Reading side-chain changes in a minibinder for a Halomonas DUF4412 protein

The binder covers a methionine-rich surface of a DUF4412 domain-containing protein from Halomonas, where helices and strands present hydrophobic side chains with polar residues around them. The binder is a 65-residue minibinder that meets this surface mainly through its first two helices. All structures and effects here come from computation, not from experiment.

Target sequence: MKRLLAGLMLIAATPVFADGKATIASNDSQQDMQMEIQWAGDKMRMDFPGQQQHGYMLMRDGKGYMVTQQGGQPLIMDMSMLREMSDSMDDNTGAMAGQAETVETLEVTGETETVAGIEGKVYRLEWTDRGGQTHEDTLVLSDDPLAHEMLTAFQNYVQAVMGRADPIGQAVLERDLGMLRFGERFKVAEIAKASPAESAFELPENAMTMDQMIREQMGEGAQ

Starting binder sequence: MSLYEKRFQYLQEMKDKLSERLGKNSPAAKKIIKFVLIFLRIFFKFYFGGDDGADFDDDDIEKLF

A model of the two together, with the target as the first chain:
């Protein structure tokens, strides 16, 4: 009987870390805003406490959605429609100017910091935005599987909606890490393994898409 | 132009594009456009690394209408 078989079977047998939830807090000096993110495999949902009357964001089947309602009617927008509109605008680059374009430096400092009960390592980040402005920030990164899963779920949504990954998030994921704090911008407030209800990731029944709304009520003859 | 002004202009242009598709004078269309702009504002805050000077509130969104 080989003693290695028991150890190898234990290590190789069951990755179960596809599911979790987290609360991300804005580190804004003037306005607290929170995002609640839930994920299960390739599905993700984002809710915004204090803004629940506006709806939520959803990732499933490789597509990013915004889900809201009007007069009790569920409304769904495939976010690729907004990207197509944005791409057709005369000057769509201005709002994106603060978005990361290039990671110049990402180096561990040797310091540690605990965020949401998880010990992370402090990194110095230098990056350039699309507007050409250079920034220096502190990241707190961890190899905790939940932090990595959360960042993966968020990056998948960003990629589905924007057509490209965020360079900062990508640099973190390429190191098999997750993000606990991004400078003074936001941090993880809570994170845990969870089994979100399957219904959390379902599109609402009897929903109308934005395109259906246009065709049925606003401009069928004008099409 | 500041980042706030650039983002406000982007929301104005997005509102105009949505209005072209949904119809300018429908009360239902205005509500839908407002919800889309509010979600875009929230997305800017968390995705674009939220510059404090670029924040919008609900009153700022109302100015587009």
């Amino acid at each position: 009987m080989k003693r290695l078989l028991a150890g190898l079977m234990l290590i190789a047998a069951t990755p179960v870390f596809a599911d979790g939830k987290a609360t991300i807090a804005s580190n804004d000096s003037q306005q607290d805003m929170q995002m609640e993110i839930q994920w299960a495999g390739d599905k993700m949902r984002m809710d915004f406490p204090g803004q629940q009357q506006h709806g939520y964001m959803l990732m499933r089947d490789g597509k990013g959605y915004m889900v809201t309602q009007q007069g009790g009617q569920p409304l769904i927008m495939d976010m690729s429609m907004l990207r197509e509109m944005s791409d057709s605008m005369d000057d769509n680059t201005g709002a994106m100017a603060g978005q990361a374009e290039t990671v110049e430096t990402l180096e561990v400092t040797g310091e540690t910091e605990t965020v949401a009960g998880i010990e992370g390592k402090v990194y110095r980040l230098e990056w350039t935005d699309r507007g050409g402005q250079t920034h220096e920030d502190t990241l707190v990164l961890s190899d905790d599987p939940l932090a990595h899963e959360m960042l993966t779920a968020f990056q998948n949504y960003v990629q589905a909606v924007m057509g490209r990954a965020d360079p900062i998030g990508q640099a973190v994921l390429e190191r098999d890490l997750g993000m606990l704090r991004f400078g003074e911008r936001f941090k993880v407030a809570e994170i845990a393994k969870a089994s979100p209800a399957e219904s959390a990731f379902e599109l609402p029944e009897n929903a109308m898409t934005m395109d259906q709304m246009i065709r049925e009520q606003m401009g069928e003859g004008a099409q | 132009m500041s980042l706030y002004e650039k983002r406000f202009q982007y929301l104005q242009e997005m509102k105009d594009k949505l209005s072209e598709r949904l119809g300018k004078n429908s009360p239902a269309a205005k509500k839908i456009i407002k919800f889309v702009l509010i979600f875009l504002r929230i997305f800017f805050k968390f995705y674009f690394g939220g510059d404090d000077g670029a924040d919008f509130d609900d009153d700022d969104i109302e100015k587009l209408f």

Each design is made from the best design so far and compared with it. Changes always refer to binder residues.

What does R21G/F44R/D52P do to the starting design?

Prediction: The effect is neutral, and the starting design stays. In helix 1, R21 lies against target M85 and I214, whereas glycine only grazes target M218. In helix 2, arginine at 44 gives up the phenylalanine's contact with target A95, and loop position 52 remains peripheral. The binder shifts and its L22 reaches target Q217, so new contacts may offset those lost.

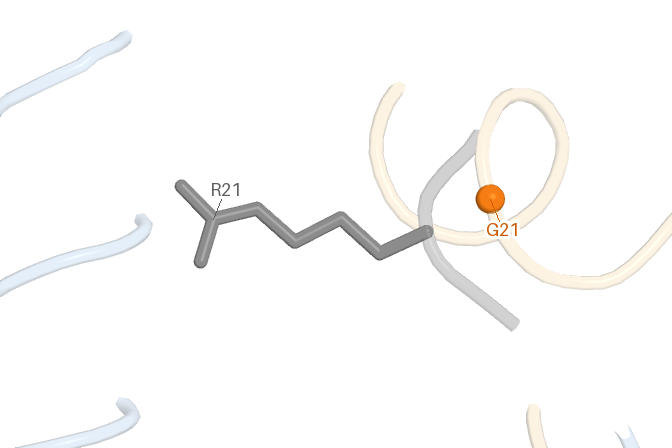
R21G, with the old binder laid onto the new pose, the old side chain gray and the new one orange; no target residue (blue in these close-ups) is near enough to draw. Throughout, dashed lines are the polar contacts of just the one model drawn; the text follows the consensus of the predictions, so the two can differ.

How does Y10F/I32V/Y47N compare?

Prediction: Again the effect is neutral, so nothing is kept. Without its hydroxyl, binder position 10 loses the hydrogen bond to target S86 but still meets target M89 and A95. Valine at 32 trades target L75 for M210. Asparagine at 47 keeps the hydrogen bond to target Q99 while losing the ring's contacts with target V158 and M162. A new hydrogen bond from binder S26 to target Q217 may compensate.

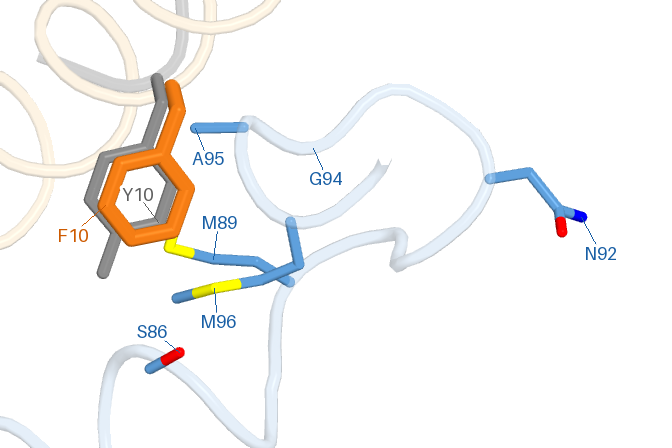
Y10F beside target S86, M89, N92, G94, A95 and M96.

What follows from R7K/F46W?

Prediction: The pair makes no appreciable difference and is not carried forward. Lysine at 7 only brushes target A95, which the arginine rests against. The larger ring at 46, in helix 2, keeps target M35 and exchanges M33, Q34 and F48 for I24, F154 and F186. This hydrophobic pocket appears able to hold either aromatic.

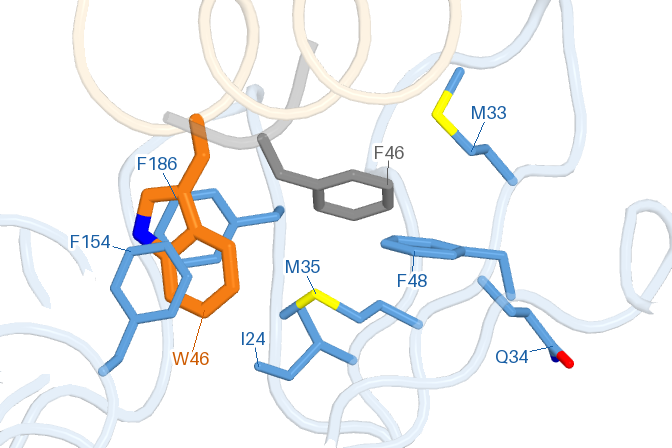
F46W among target I24, M33, Q34, M35, F48, F154 and F186.

What is the effect of Y10F/F35M?

Prediction: It is positive, and this becomes the best design so far. Phenylalanine at binder position 35 touches just target T68, but methionine also reaches target M66, L75, I76 and M77. A flexible nonpolar chain plausibly fits this strand surface better than a rigid ring. The pose shifts, and binder F10 loses the bond to target S86 while gaining target L82 and G94. Neither change is tested alone, so the credit cannot be divided.

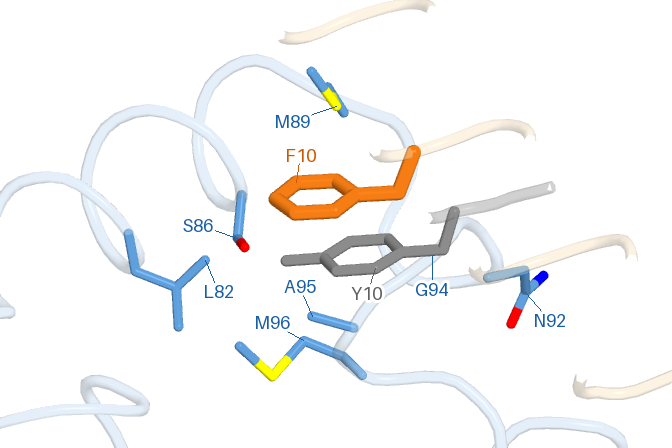
Y10F with target L82, S86, M89, N92, G94, A95 and M96.

With Y10F/F35M in place, what does L3G/K31E do?

Prediction: The effect is negative, and both changes are dropped. Glycine removes the contact that binder L3 makes with target A97. In helix 2, K31 lies along target Q70 and M213 and has a backbone hydrogen bond to Q70, while glutamate holds no steady contact in the shifted pose. Lysine's long aliphatic stem may suit this edge better than a shorter acid.

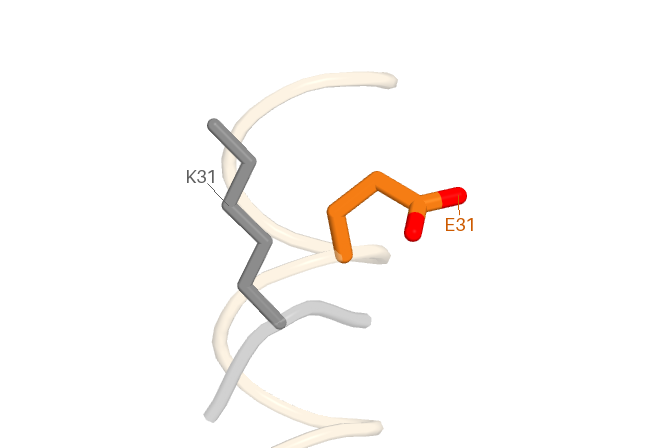
K31E, with the old binder laid onto the new pose and no target residue close enough to draw.

How does K6M/S26M/L40M fare?

Prediction: This set has a negative effect and is discarded. Binder K6 touches target A97 and shares a backbone hydrogen bond with target G94; methionine merely leans on G94. In the binder's loop, methionine at 26 stays against target Q217 but loses serine's hydrogen bond to it. Position 40 is marginal before and after. The added hydrophobic bulk seems not to repay the lost polar contacts.

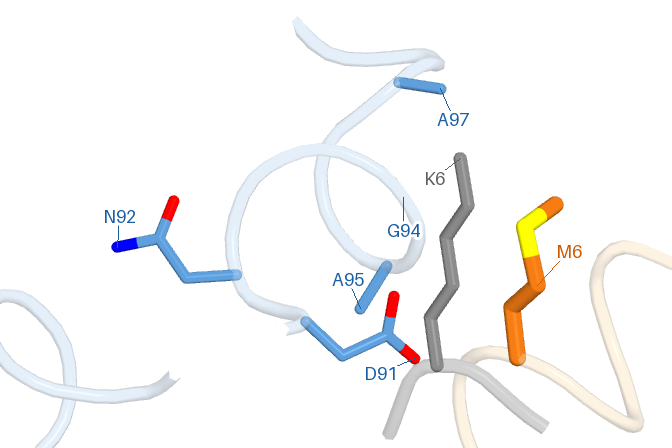
K6M near target D91, N92, G94, A95 and A97.

What happens with L3Y/F10L/I32L?

Prediction: The effect is strongly negative, so none is kept. Leucine at binder position 10 retains target M89 and A95 but loses L82 and G94, perhaps because it covers less surface than a ring. Leucine at 32 trades target I214 for M77 and M213, and binder A28 loses its backbone hydrogen bond to target Q217. Tyrosine at 3 gains hydrogen bonds to target D129 and Q133, without rescuing the design.

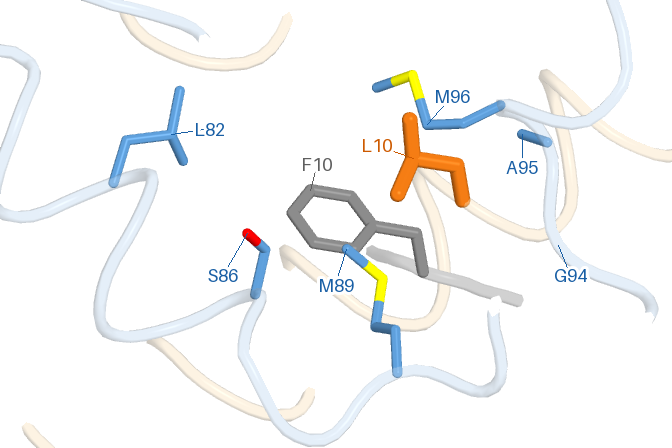
F10L beside target L82, S86, M89, G94, A95 and M96.

What about R21K/K45H?

Prediction: A neutral effect leaves the best design so far unchanged. Lysine at 21 meets target M218 just as arginine does. In helix 2, histidine at 45 replaces the salt bridge to target D28 with a hydrogen bond to target S26 and stays against target M33. This rim position seems to accept different polar partners.

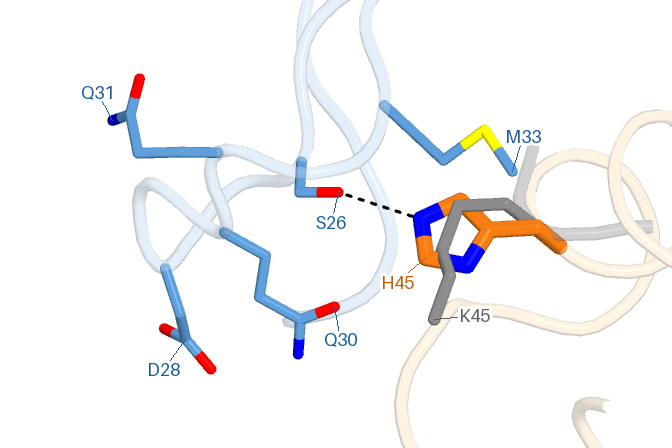
K45H with target S26, D28, Q30, Q31 and M33.

How does L40N/F48L turn out?

Prediction: The effect is negative, and the pair is set aside. At the end of helix 2, binder F48 covers target G98 and Q99 and has a backbone hydrogen bond to target R185; leucine keeps only Q99. A flat ring may lie better on this loop. Asparagine at 40 loses only a glancing contact with target A95, though it also favors helices less than leucine does.

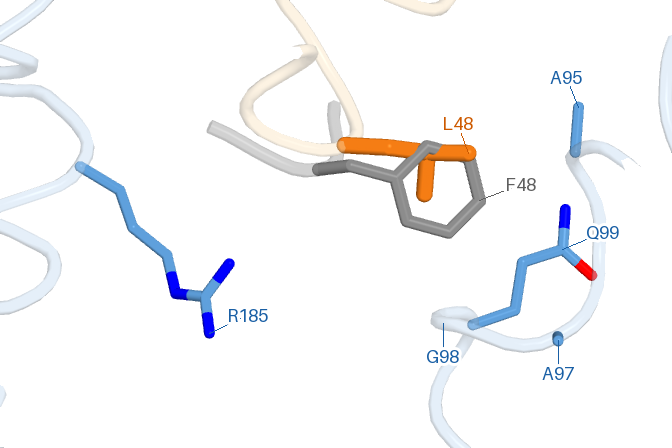
F48L near target A95, A97, G98, Q99 and R185.

What does K31H/D55L bring?

Prediction: Its effect is negative, and neither change stays. Histidine at 31 forms hydrogen bonds to target T68 and the Q69 backbone, but loses lysine's contact with target M213 and backbone bond to Q70 as the binder moves. Loop residue D55 only skims target Q31, and leucine finds no steady partner, which may leave a greasy side chain exposed.

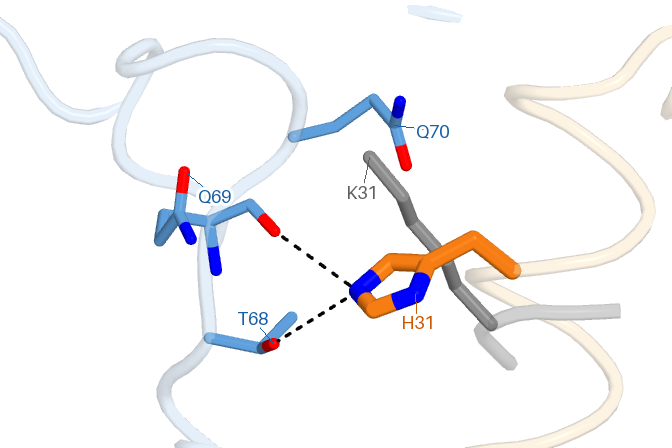
K31H by target T68, Q69 and Q70, with the old binder laid onto the new pose.

What is the outcome of Q12E/A29L/D51A?

Prediction: The effect is positive, and all three join the best design so far. These positions, in helix 1, helix 2 and a loop, have no steady target contact before or after, so their own contacts do not explain the result. An indirect influence is possible: binder M35, F39 and I42 gain target M210, M77 and M57, respectively, although binder L3 and K6 lose target A97.

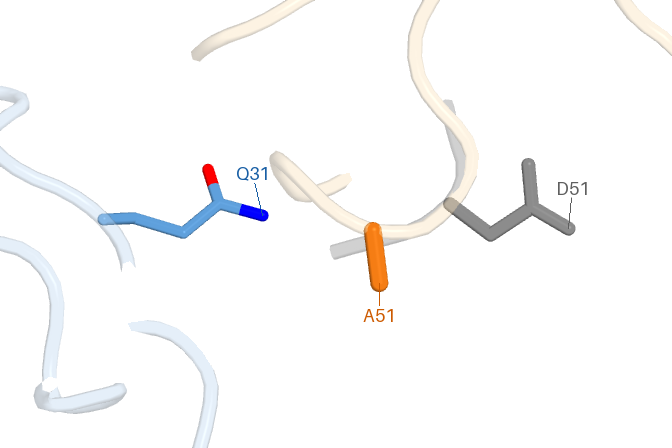
D51A with target Q31.

On that new background, what does F10Y/R41K/I42V do?

Prediction: The effect is positive, and these changes are carried forward too. Tyrosine at 10 restores the hydrogen bond to target S86 and adds contact with target N92. Lysine at 41 settles against target H54, which arginine only grazes, and binder D58 gains a hydrogen bond to that histidine. Valine at 42 keeps isoleucine's partners, target F48, H54 and M57. The new polar contacts may help, but no single change is isolated.

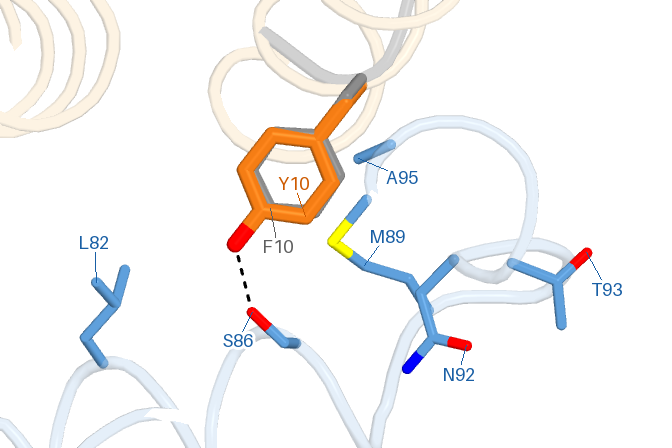
F10Y among target L82, S86, M89, N92, T93 and A95.

How does F43L/F46A compare?

Prediction: A large negative effect rules this pair out. Binder F43 sits against target M46, M57, F154 and Y157, while binder F46 fills the neighboring pocket of target I24, S26, M33, M35, F48 and F154. In the shifted pose, leucine reaches only target M162, and alanine has just a backbone hydrogen bond to target R185. Shrinking both residues probably leaves the hydrophobic center underfilled.

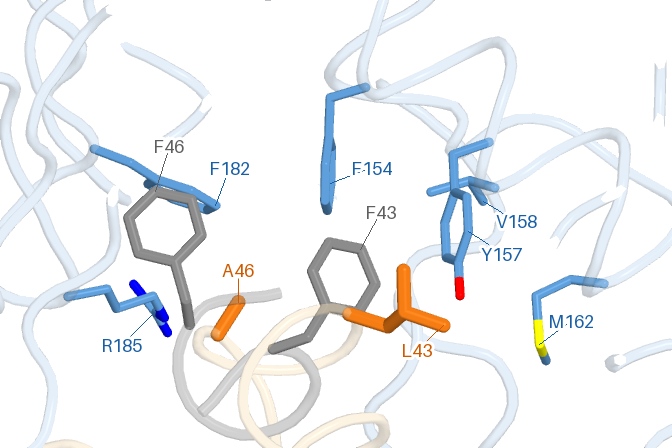
F46A and F43L with target F154, Y157, V158, M162, F182 and R185, the old binder laid onto the new pose.

What results from L22F/V36A/F46Y?

Prediction: The effect is strongly negative, and the set is dropped. The binder shifts, and tyrosine at 46 keeps only target M35 of its old partners, turning toward target R185 and F186. Since tryptophan is tolerated here earlier, the hydroxyl is a likelier problem than size. However, phenylalanine at 22 also trades target Q217 for M81 and M210, and alanine at 36 offers target L82 less surface, so the cause is uncertain.

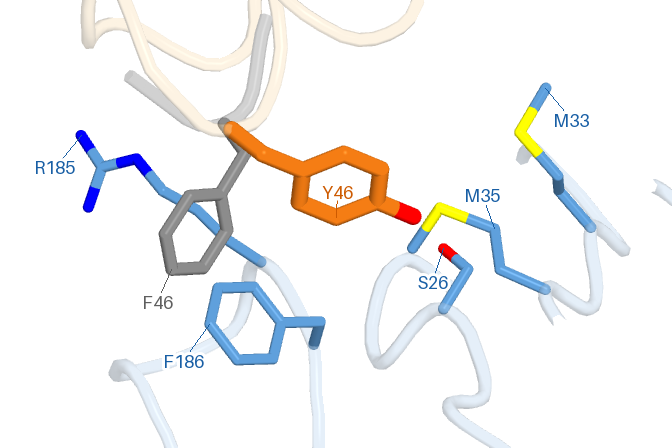
F46Y near target S26, M33, M35, R185 and F186, with the old binder laid onto the new pose.

How does Y10M/M14V/F43K fare?

Prediction: These changes have a large negative effect and are not retained. In a shifted pose, lysine at 43 leaves the phenylalanine's pocket for target M96, Q99 and M162, hydrogen bonding to Q99, plausibly because burying a charge is costly. In helix 1, methionine at 10 loses the bond to target S86, and the shorter valine at 14 keeps target M85 but loses L82 and M89.

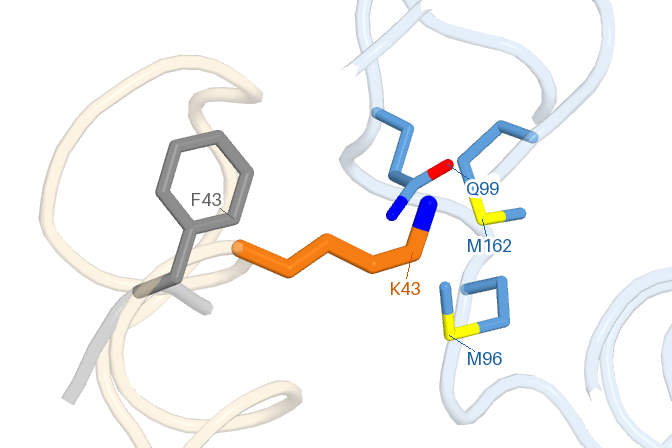
F43K with target M96, Q99 and M162, the old binder laid onto the new pose.

What does M14F/K31Q/Y47F do?

Prediction: The effect is strongly negative, so the best design so far stands. Phenylalanine at 14 keeps methionine's partners. As the pose moves, glutamine at 31 exchanges target Q70 and M213 for hydrogen bonds to target T68 and the Q53 backbone. Phenylalanine at 47 keeps target F154 but loses V158, M162 and the hydrogen bond to D166. That bond may matter, though the earlier neutral design containing Y47N cautions against calling tyrosine essential.

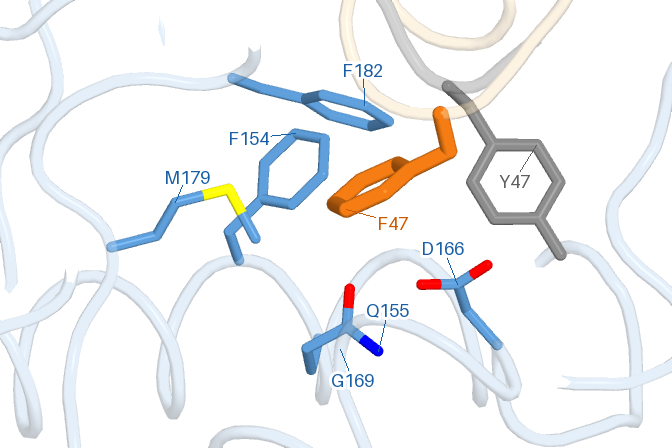
Y47F among target F154, Q155, D166, G169, M179 and F182, with the old binder laid onto the new pose.

The best design overall carries Q12E/A29L/F35M/R41K/I42V/D51A, with position 10 back at tyrosine. It is predicted to be far better than the starting design, and its modelled interface is confident.

Final binder sequence: MSLYEKRFQYLEEMKDKLSERLGKNSPALKKIIKMVLIFLKVFFKFYFGGADGADFDDDDIEKLF

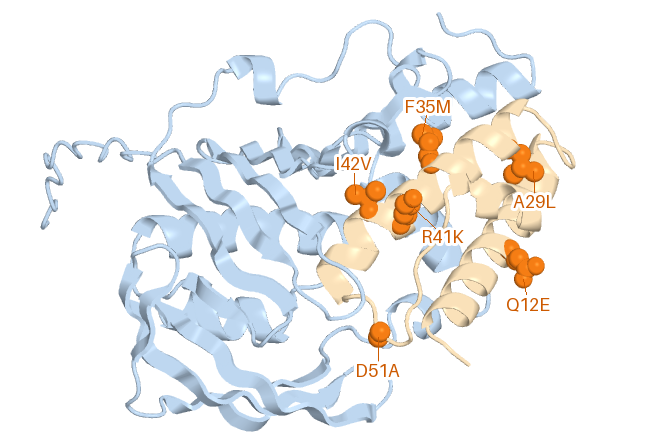
The final complex, with the target pale blue, the binder pale orange and side chains that differ from the start as orange spheres.

For this target, the predictions favor a hydrophobic face on binder helix 2. It has methionine at 35 against target L75, M77 and M210, phenylalanine at 39 and 43 around target M57, phenylalanine or possibly tryptophan at 46 near target M35 and F154, and a ring at 48 over target G98 and Q99. On helix 1, they favor tyrosine or phenylalanine at 10, with methionine at 14, along target L82 to A95. At the rim, they favor lysine at 31 beside target Q70, and the final model has polar contacts to target H54, S86 and D166. Binder positions 21 and 45 appear tolerant.

The predictions argue against shrinking or charging the center at 43 and 46, tyrosine at 46, nonaromatic residues at 10, and replacing K31, even where new hydrogen bonds form. Because every design combines changes, these position-by-position preferences remain inferences.